Substitutions in a nanobody against a bacterial phosphotyrosine phosphatase domain

The starting design is a 118-residue nanobody that sits with CDR1 and CDR3 against helices and loops of its target, a bacterial phosphotyrosine protein phosphatase I domain-containing protein. All structures and binding outcomes here are computed predictions, not measurements.

Target: MKRKFLFVCSQNKWRSPTAEQIFSERTDIDVSSAGTNNDAENPLDTEQVEWADVIVAMERQHRTKIQQRFKTAINGKKIVVLGIPDNYRFMDSDLIRLLKEKMRRHFPN

Starting nanobody: QVQLVETGGGLVQAGGSLRLSCATSGFPFSYAAFGWYRQAPGKERELVASITSRGSTNYADSVKGRFTISRDNAKNTISLEMNSLKPDDTAVYYCNIERPRGGPPENWGQGTQVTVSS

Here is the predicted structure of the unmutated complex.
Amino acid sequence: MKRKFLFVCSQNKWRSPTAEQIFSERTDIDVSSAGTNNDAENPLDTEQVEWADVIVAMERQHRTKIQQRFKTAINGKKIVVLGIPDNYRFMDSDLIRLLKEKMRRHFPN
Amino acid sequence: QVQLVETGGGLVQAGGSLRLSCATSGFPFSYAAFGWYRQAPGKERELVASITSRGSTNYADSVKGRFTISRDNAKNTISLEMNSLKPDDTAVYYCNIERPRGGPPENWGQGTQVTVSS
Repeated sequence: MKRKFLFVCSQNKWRSPTAEQIFSERTDIDVSSAGTNNDAENPLDTEQVEWADVIVAMERQHRTKIQQRFKTAINGKKIVVLGIPDNYRFMDSDLIRLLKEKMRRHFPN
Repeated sequence: QVQLVETGGGLVQAGGSLRLSCATSGFPFSYAAFGWYRQAPGKERELVASITSRGSTNYADSVKGRFTISRDNAKNTISLEMNSLKPDDTAVYYCNIERPRGGPPENWGQGTQVTVSS
């Protein structure tokens, strides 16, 4: 079974969709992305949290919001914080480099 | 900076062919998915063909069997081969980077005009 990764930022406009796009190339995982804000492109909900095996937050604030809002659905799931600030547009080369570097140790081996 | 530049448009008679090209720069081409869009006067911009980073294609019903989208990872270009052109294909054509959930793309160029005469 493929492990399911959910990438989360605030608006789901730049950082988390870039992660979804570039890592969808992998055949060993399933990927999706969402935003913590109610007006995000794809707002995070309980079904998405339950779907994920690993939740990947761009910043600590995203992890905090997820933990506060989805306590039951998290049910001990791993939440990774990458520490990637809101400085990048969709498919930015520097963002892609950071995402690849910071995610290397989190993918199946 | 993400840049996409469309070329290859022109005036052609119905039944004719054209090949459009989209030159890209400012991002890692091989990771991206792309689409060709067109906008006729007074109409909404519409997706006519798309190609994933892995090469899978999809086409609008109105162009299926007549248009072929392709990508060249060595040249960082996307092409649209248009055959059996009809007057209804007259439009400005644009390429863009596709988003994973099909939301509106952000990086519109000037486009290239295709005019198909009777």

Numbering is sequential along each chain, not an antibody scheme. CDR1 rests on target Q21, I22, S93, I96 and K100, and CDR2 reaches target E25. CDR3 packs around target P17 and F90, with salt bridges to E20 and R89. Substitutions always refer to the nanobody.

1. S53Y and R101T replace a serine hydrogen-bonded to target E25 and an arginine that pairs with target E20 and contacts S32 and N42. Predicted affinity falls. Y53 only packs on E25, and T101 turns to target P17 and E41, so lost polar contacts at either site may be responsible.

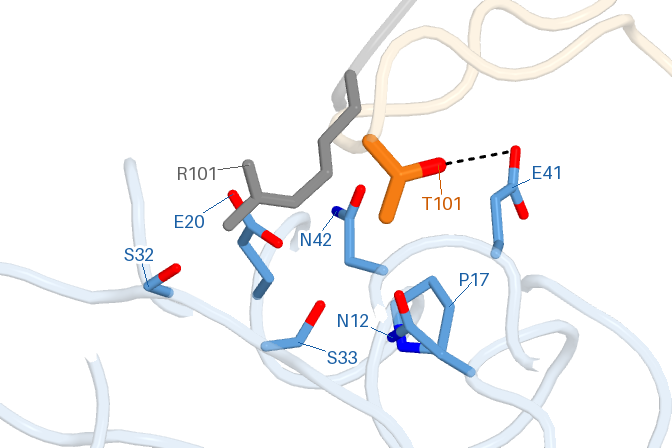
R101T near target E20 and E41, with the old side chain gray, the new one orange and target residues blue. These views use one predicted model apiece and draw its polar contacts as dashes; the text counts only contacts that most of the models share.

2. P28G, R99N and P100S remove side chains that lie on target S93 and I96, on K13 and F90, and on P17, E20 and F90, respectively. The calculation strongly disfavors this design and cannot place it reliably. Losing two prolines may loosen the loops, but the effects cannot be separated.

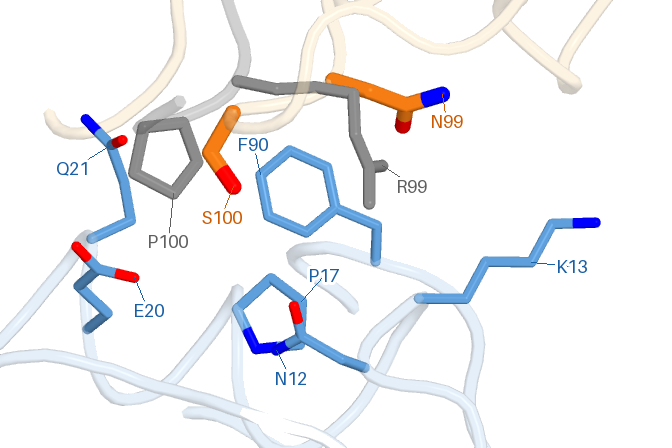
R99N and P100S with target K13, P17 and F90.

3. A33K lengthens a CDR1 residue that grazes target Q21. Predicted affinity is lower. The lysine packs on Q21, but nanobody Y31 leaves target I96, perhaps a poor trade of hydrophobic contact for polar surface.

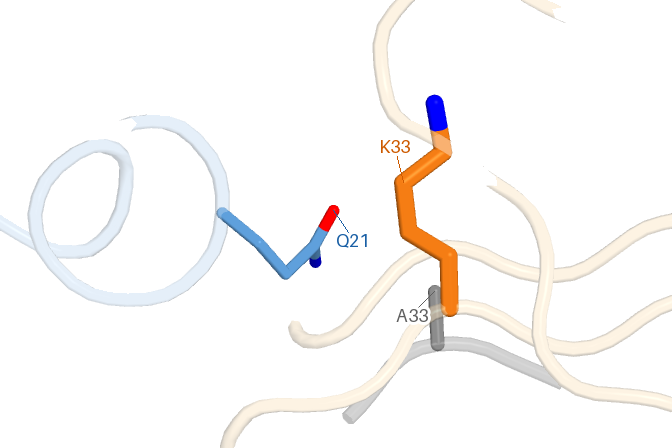
A33K beside target Q21.

4. P28G removes the proline on target S93 and I96, while G103R adds a side chain where CDR3 has no lasting contact. Predicted affinity rises, and this becomes the current lead. G28 hydrogen-bonds backbone to backbone with target M91, using an amide hydrogen that proline lacks. R103 hydrogen-bonds to target N12 and forms a salt bridge with E41. Either substitution could contribute.

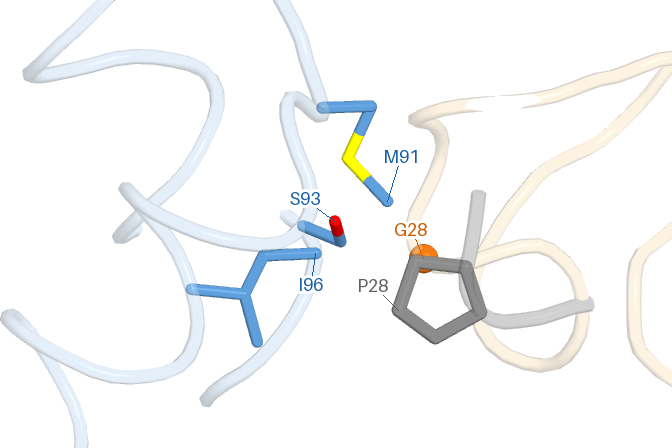
P28G with target M91, S93 and I96.

5. E98A trims a glutamate that only brushes target F90. Predicted affinity is essentially unchanged, and the lead stands. Alanine brushes F90 too, suggesting that this side chain contributes little.

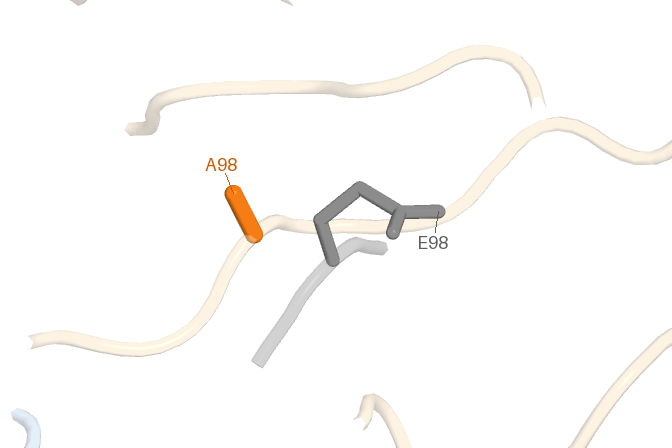
E98A, with no target residue near enough to draw.

6. R103E reverses the charge of the residue contacting target N12 and E41. The modelled interface holds about level, so the arginine stays. E103 packs on E41 despite their like charges, while nanobody R99 gains contact with target K13. The salt bridge from position 103 therefore looks dispensable.

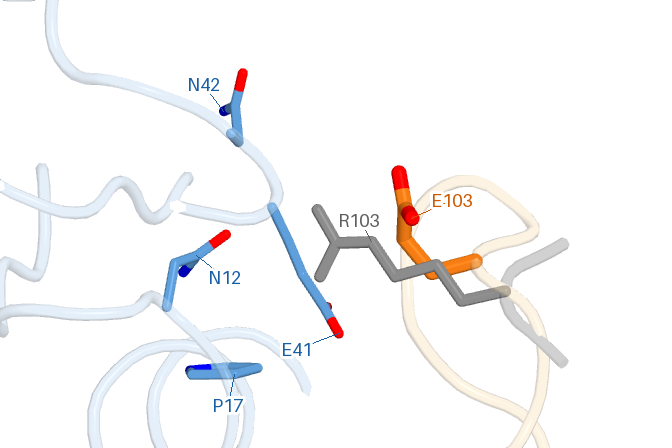
R103E near target N12 and E41.

7. F27W, Y31K and R99H alter the phenylalanine on target M91, the tyrosine contacting target Q21, I22, E25, I96 and K100, and the arginine now on target E41 and F90. Predicted affinity falls sharply, and the nanobody shifts. W27 and H99 still find hydrophobic partners, but K31 hardly reaches the target, making the lost tyrosine a plausible cause.

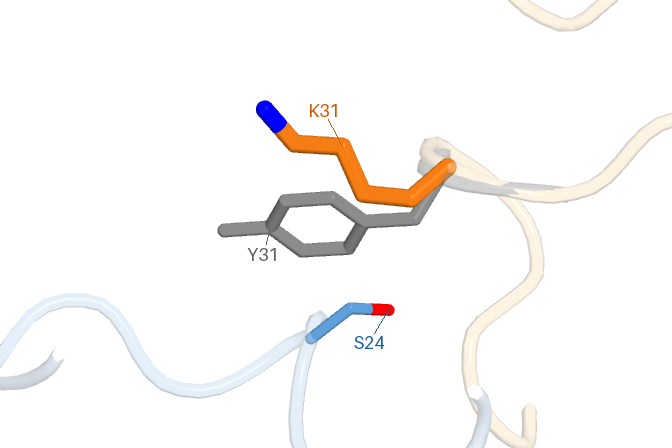
Y31K near target S24, with the two binder poses overlaid.

8. G26N and Y31W change a glycine whose backbone hydrogen-bonds to target S93 and the tyrosine bonded to target Q21 and K100. The modelled interface deteriorates markedly. N26 makes no lasting contact, and W31 packs on target I22, I96 and K100 without the tyrosine's hydrogen bonds. Either loss may matter.

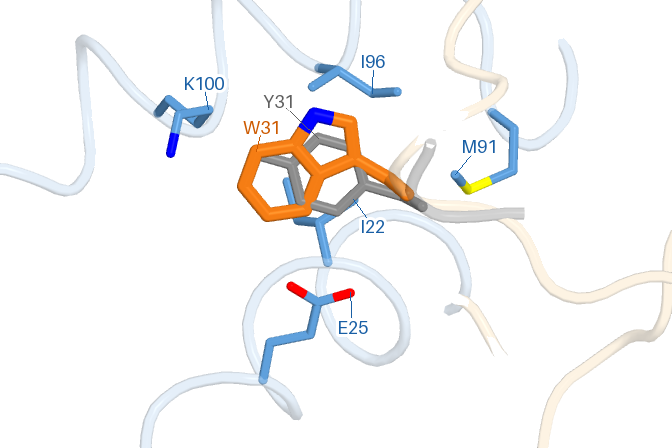
Y31W among target I22, E25, I96 and K100.

9. I97F and P100K replace residues packed on target F90 and M91, and on P17 and F90, respectively. Predicted affinity is much lower. F97 keeps the same partners, whereas K100 of the nanobody moves to target E20 and Q21. Leaving the hydrophobic patch is a likely cost, though the bulkier F97 may contribute.

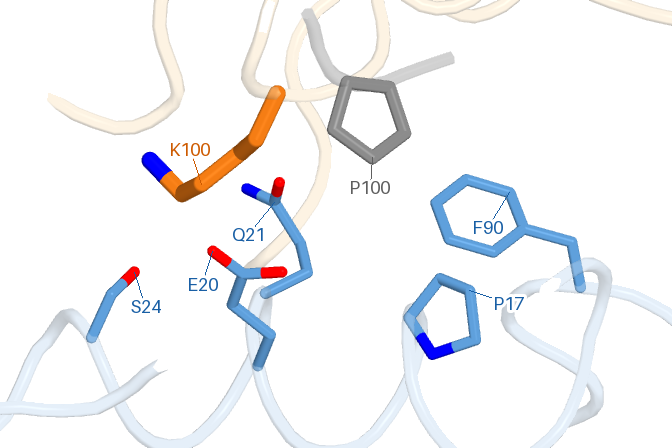
P100K with target P17, E20, Q21 and F90.

10. P100Q changes only the proline on target P17 and F90. The calculation disfavors it. Glutamine also moves to target E20 and Q21, hydrogen-bonding to the latter. That bond apparently cannot replace a compact ring that packs on nonpolar surface and restrains the loop.

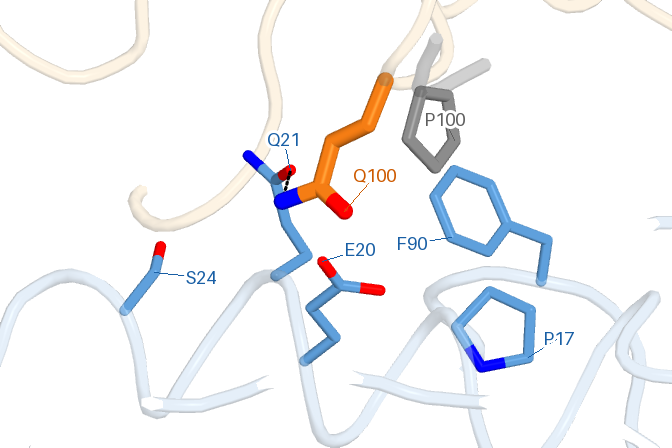
P100Q with target P17, E20, Q21 and F90.

11. F27T and R99L remove the ring on target M91 and the arginine bridging to target E41 over F90. Predicted affinity falls steeply, and no dependable binding arrangement emerges. Aromatic packing and a charge pair are removed together, so neither can be singled out.

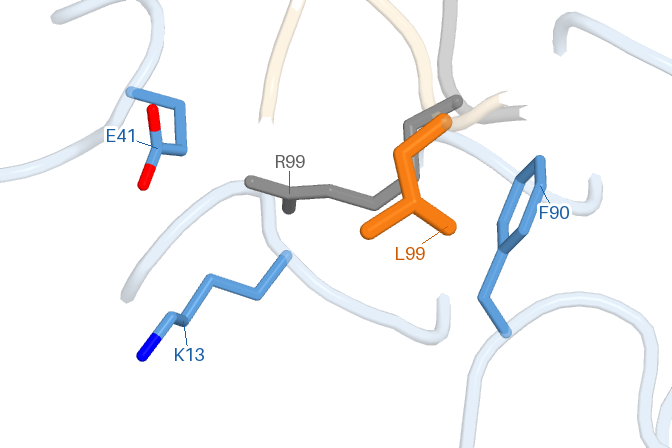
R99L with target K13, E41 and F90.

12. G26Y puts a large ring on the glycine bonded to target S93. The design is heavily disfavored by the calculation. Y26 takes up target M91, while nanobody F27 moves from M91 to S93 and G28 loses its backbone bond. A side chain here seems to disturb the close fit of CDR1.

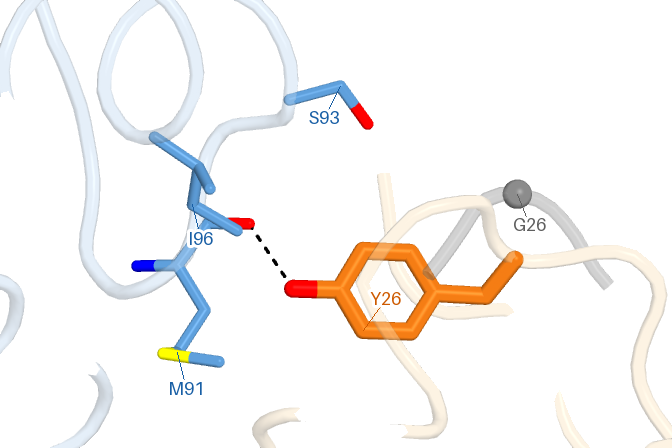
G26Y near target M91, S93 and I96, with the two binder poses overlaid.

13. G26T and R99G change that same glycine and strip away the side chain on target E41 and F90. Predicted affinity is far lower, with no trustworthy placement. This fits a preference for glycine at 26 in this lead, although losing the arginine could also explain it.

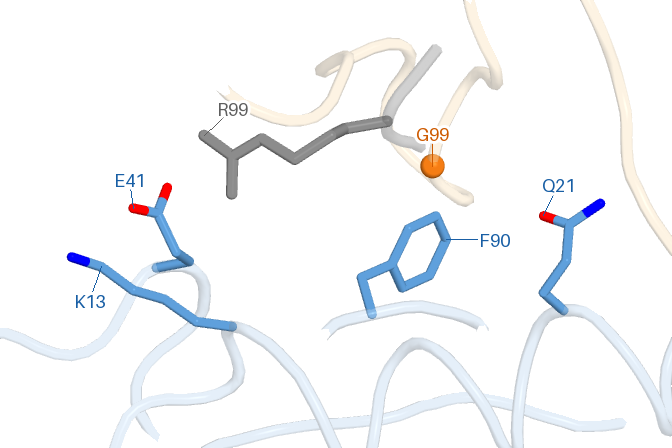
R99G with target K13, E41 and F90.

14. R101H shortens the arginine that pairs with target E20 and hydrogen-bonds to target S32. The modelled interface improves, giving a new current lead. Histidine keeps a hydrogen bond to E20, which the earlier threonine lacked. A compact donor may suit this spot, though the contacts alone do not explain the gain.

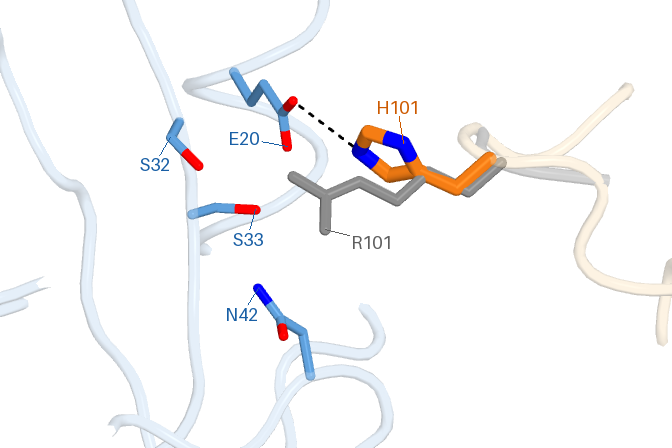
R101H near target E20 and S32.

15. A33K is tried on this lead, where the alanine has no lasting target contact. Predicted affinity falls a long way. Lysine only skims target Q21, and nanobody Y31 trades packing on target E25 and M91 for K100. These rearrangements do not clearly account for so large a drop.

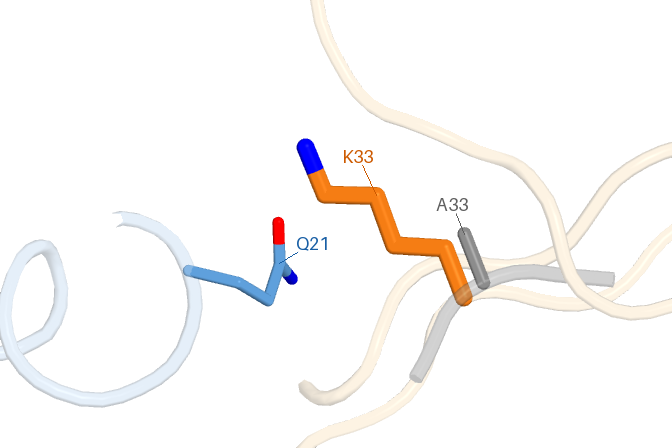
A33K next to target Q21.

16. A33K and R54E combine lysine at that noncontacting position with a charge reversal in CDR2, where the arginine grazes target E25. Predicted affinity is lower than the lead's. K33 hardly meets target Q21, E54 has no stable partner, and nanobody R103 loses its bond to the target N12 backbone. Neither new side chain appears to offer much.

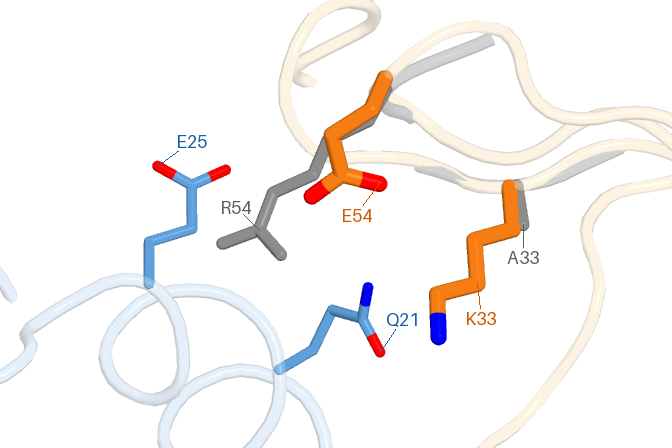
A33K and R54E with target Q21 and E25.

17. A33K, F34M and R54E change two CDR1 residues without lasting contacts and the arginine near target E25. Predicted affinity is higher, and all three enter the current lead. The backbones of nanobody K33 and E98 now hydrogen-bond to target Q21, and G28 replaces G26 in bonding to target S93. E54 lies on E25 despite their like charges. Only F34M distinguishes this from design 16, yet M34 has no steady target contact, so it probably acts indirectly, perhaps by reseating the loops.

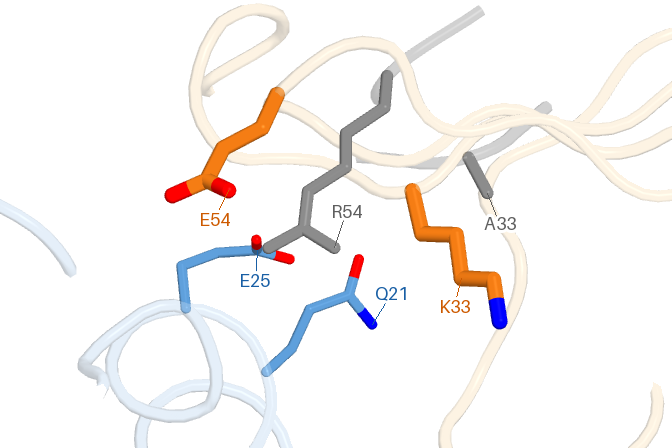
R54E and A33K with target E25 and Q21.

18. F27L, Y31Q and I97L replace residues packed on target M91, on I96 and K100, and on F90 and M91, respectively. The modelled interface deteriorates severely. Both leucines keep their partners, and Q31 hydrogen-bonds to target Q21, I22, E25 and K100 but leaves I96. Nanobody K33 and E98 lose their bonds to Q21. The new polar contacts seem unable to make up for these losses and the missing aromatic rings.

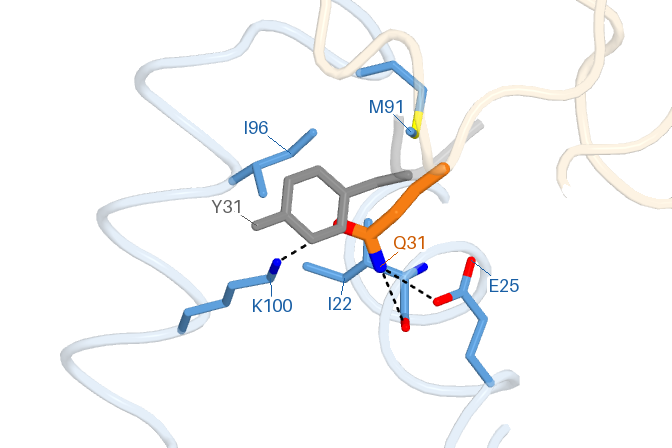
Y31Q among target I22, E25, I96 and K100.

Design 17 is the best overall, carrying P28G, A33K, F34M, R54E, R101H and G103R. Its interface is modelled with confidence, and its predicted affinity is far higher than at the start.

Final nanobody: QVQLVETGGGLVQAGGSLRLSCATSGFGFSYAKMGWYRQAPGKERELVASITSEGSTNYADSVKGRFTISRDNAKNTISLEMNSLKPDDTAVYYCNIERPHGRPPENWGQGTQVTVSS

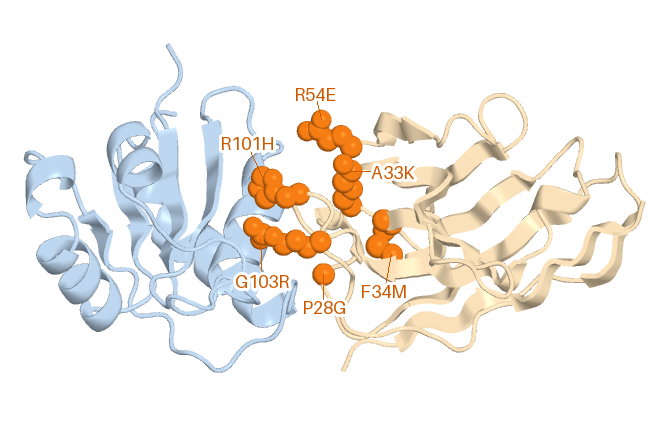
The final complex, with the target pale blue, the nanobody pale orange and the substituted side chains as orange spheres.

The predictions favor hydrophobic coverage of target P17, F90, M91 and I96, supplied by nanobody F27, Y31, I97, P100 and the stem of R99, which also pairs with target E41. Of these, only P100 is tested alone, but every design replacing any of them fares worse. Glycines at 26 and 28 suit the close backbone approach to target M91 and S93, and histidine at 101 is preferred to arginine against target E20. Nanobody E106 contacts target K13 and W14 but is never varied.

Charge matching is a weaker guide, since position 103 tolerates either sign and E54 is accepted beside target E25. The calculation disfavors larger residues at 26, polar replacements for P100, and lysine at 33 unless M34 and E54 accompany it.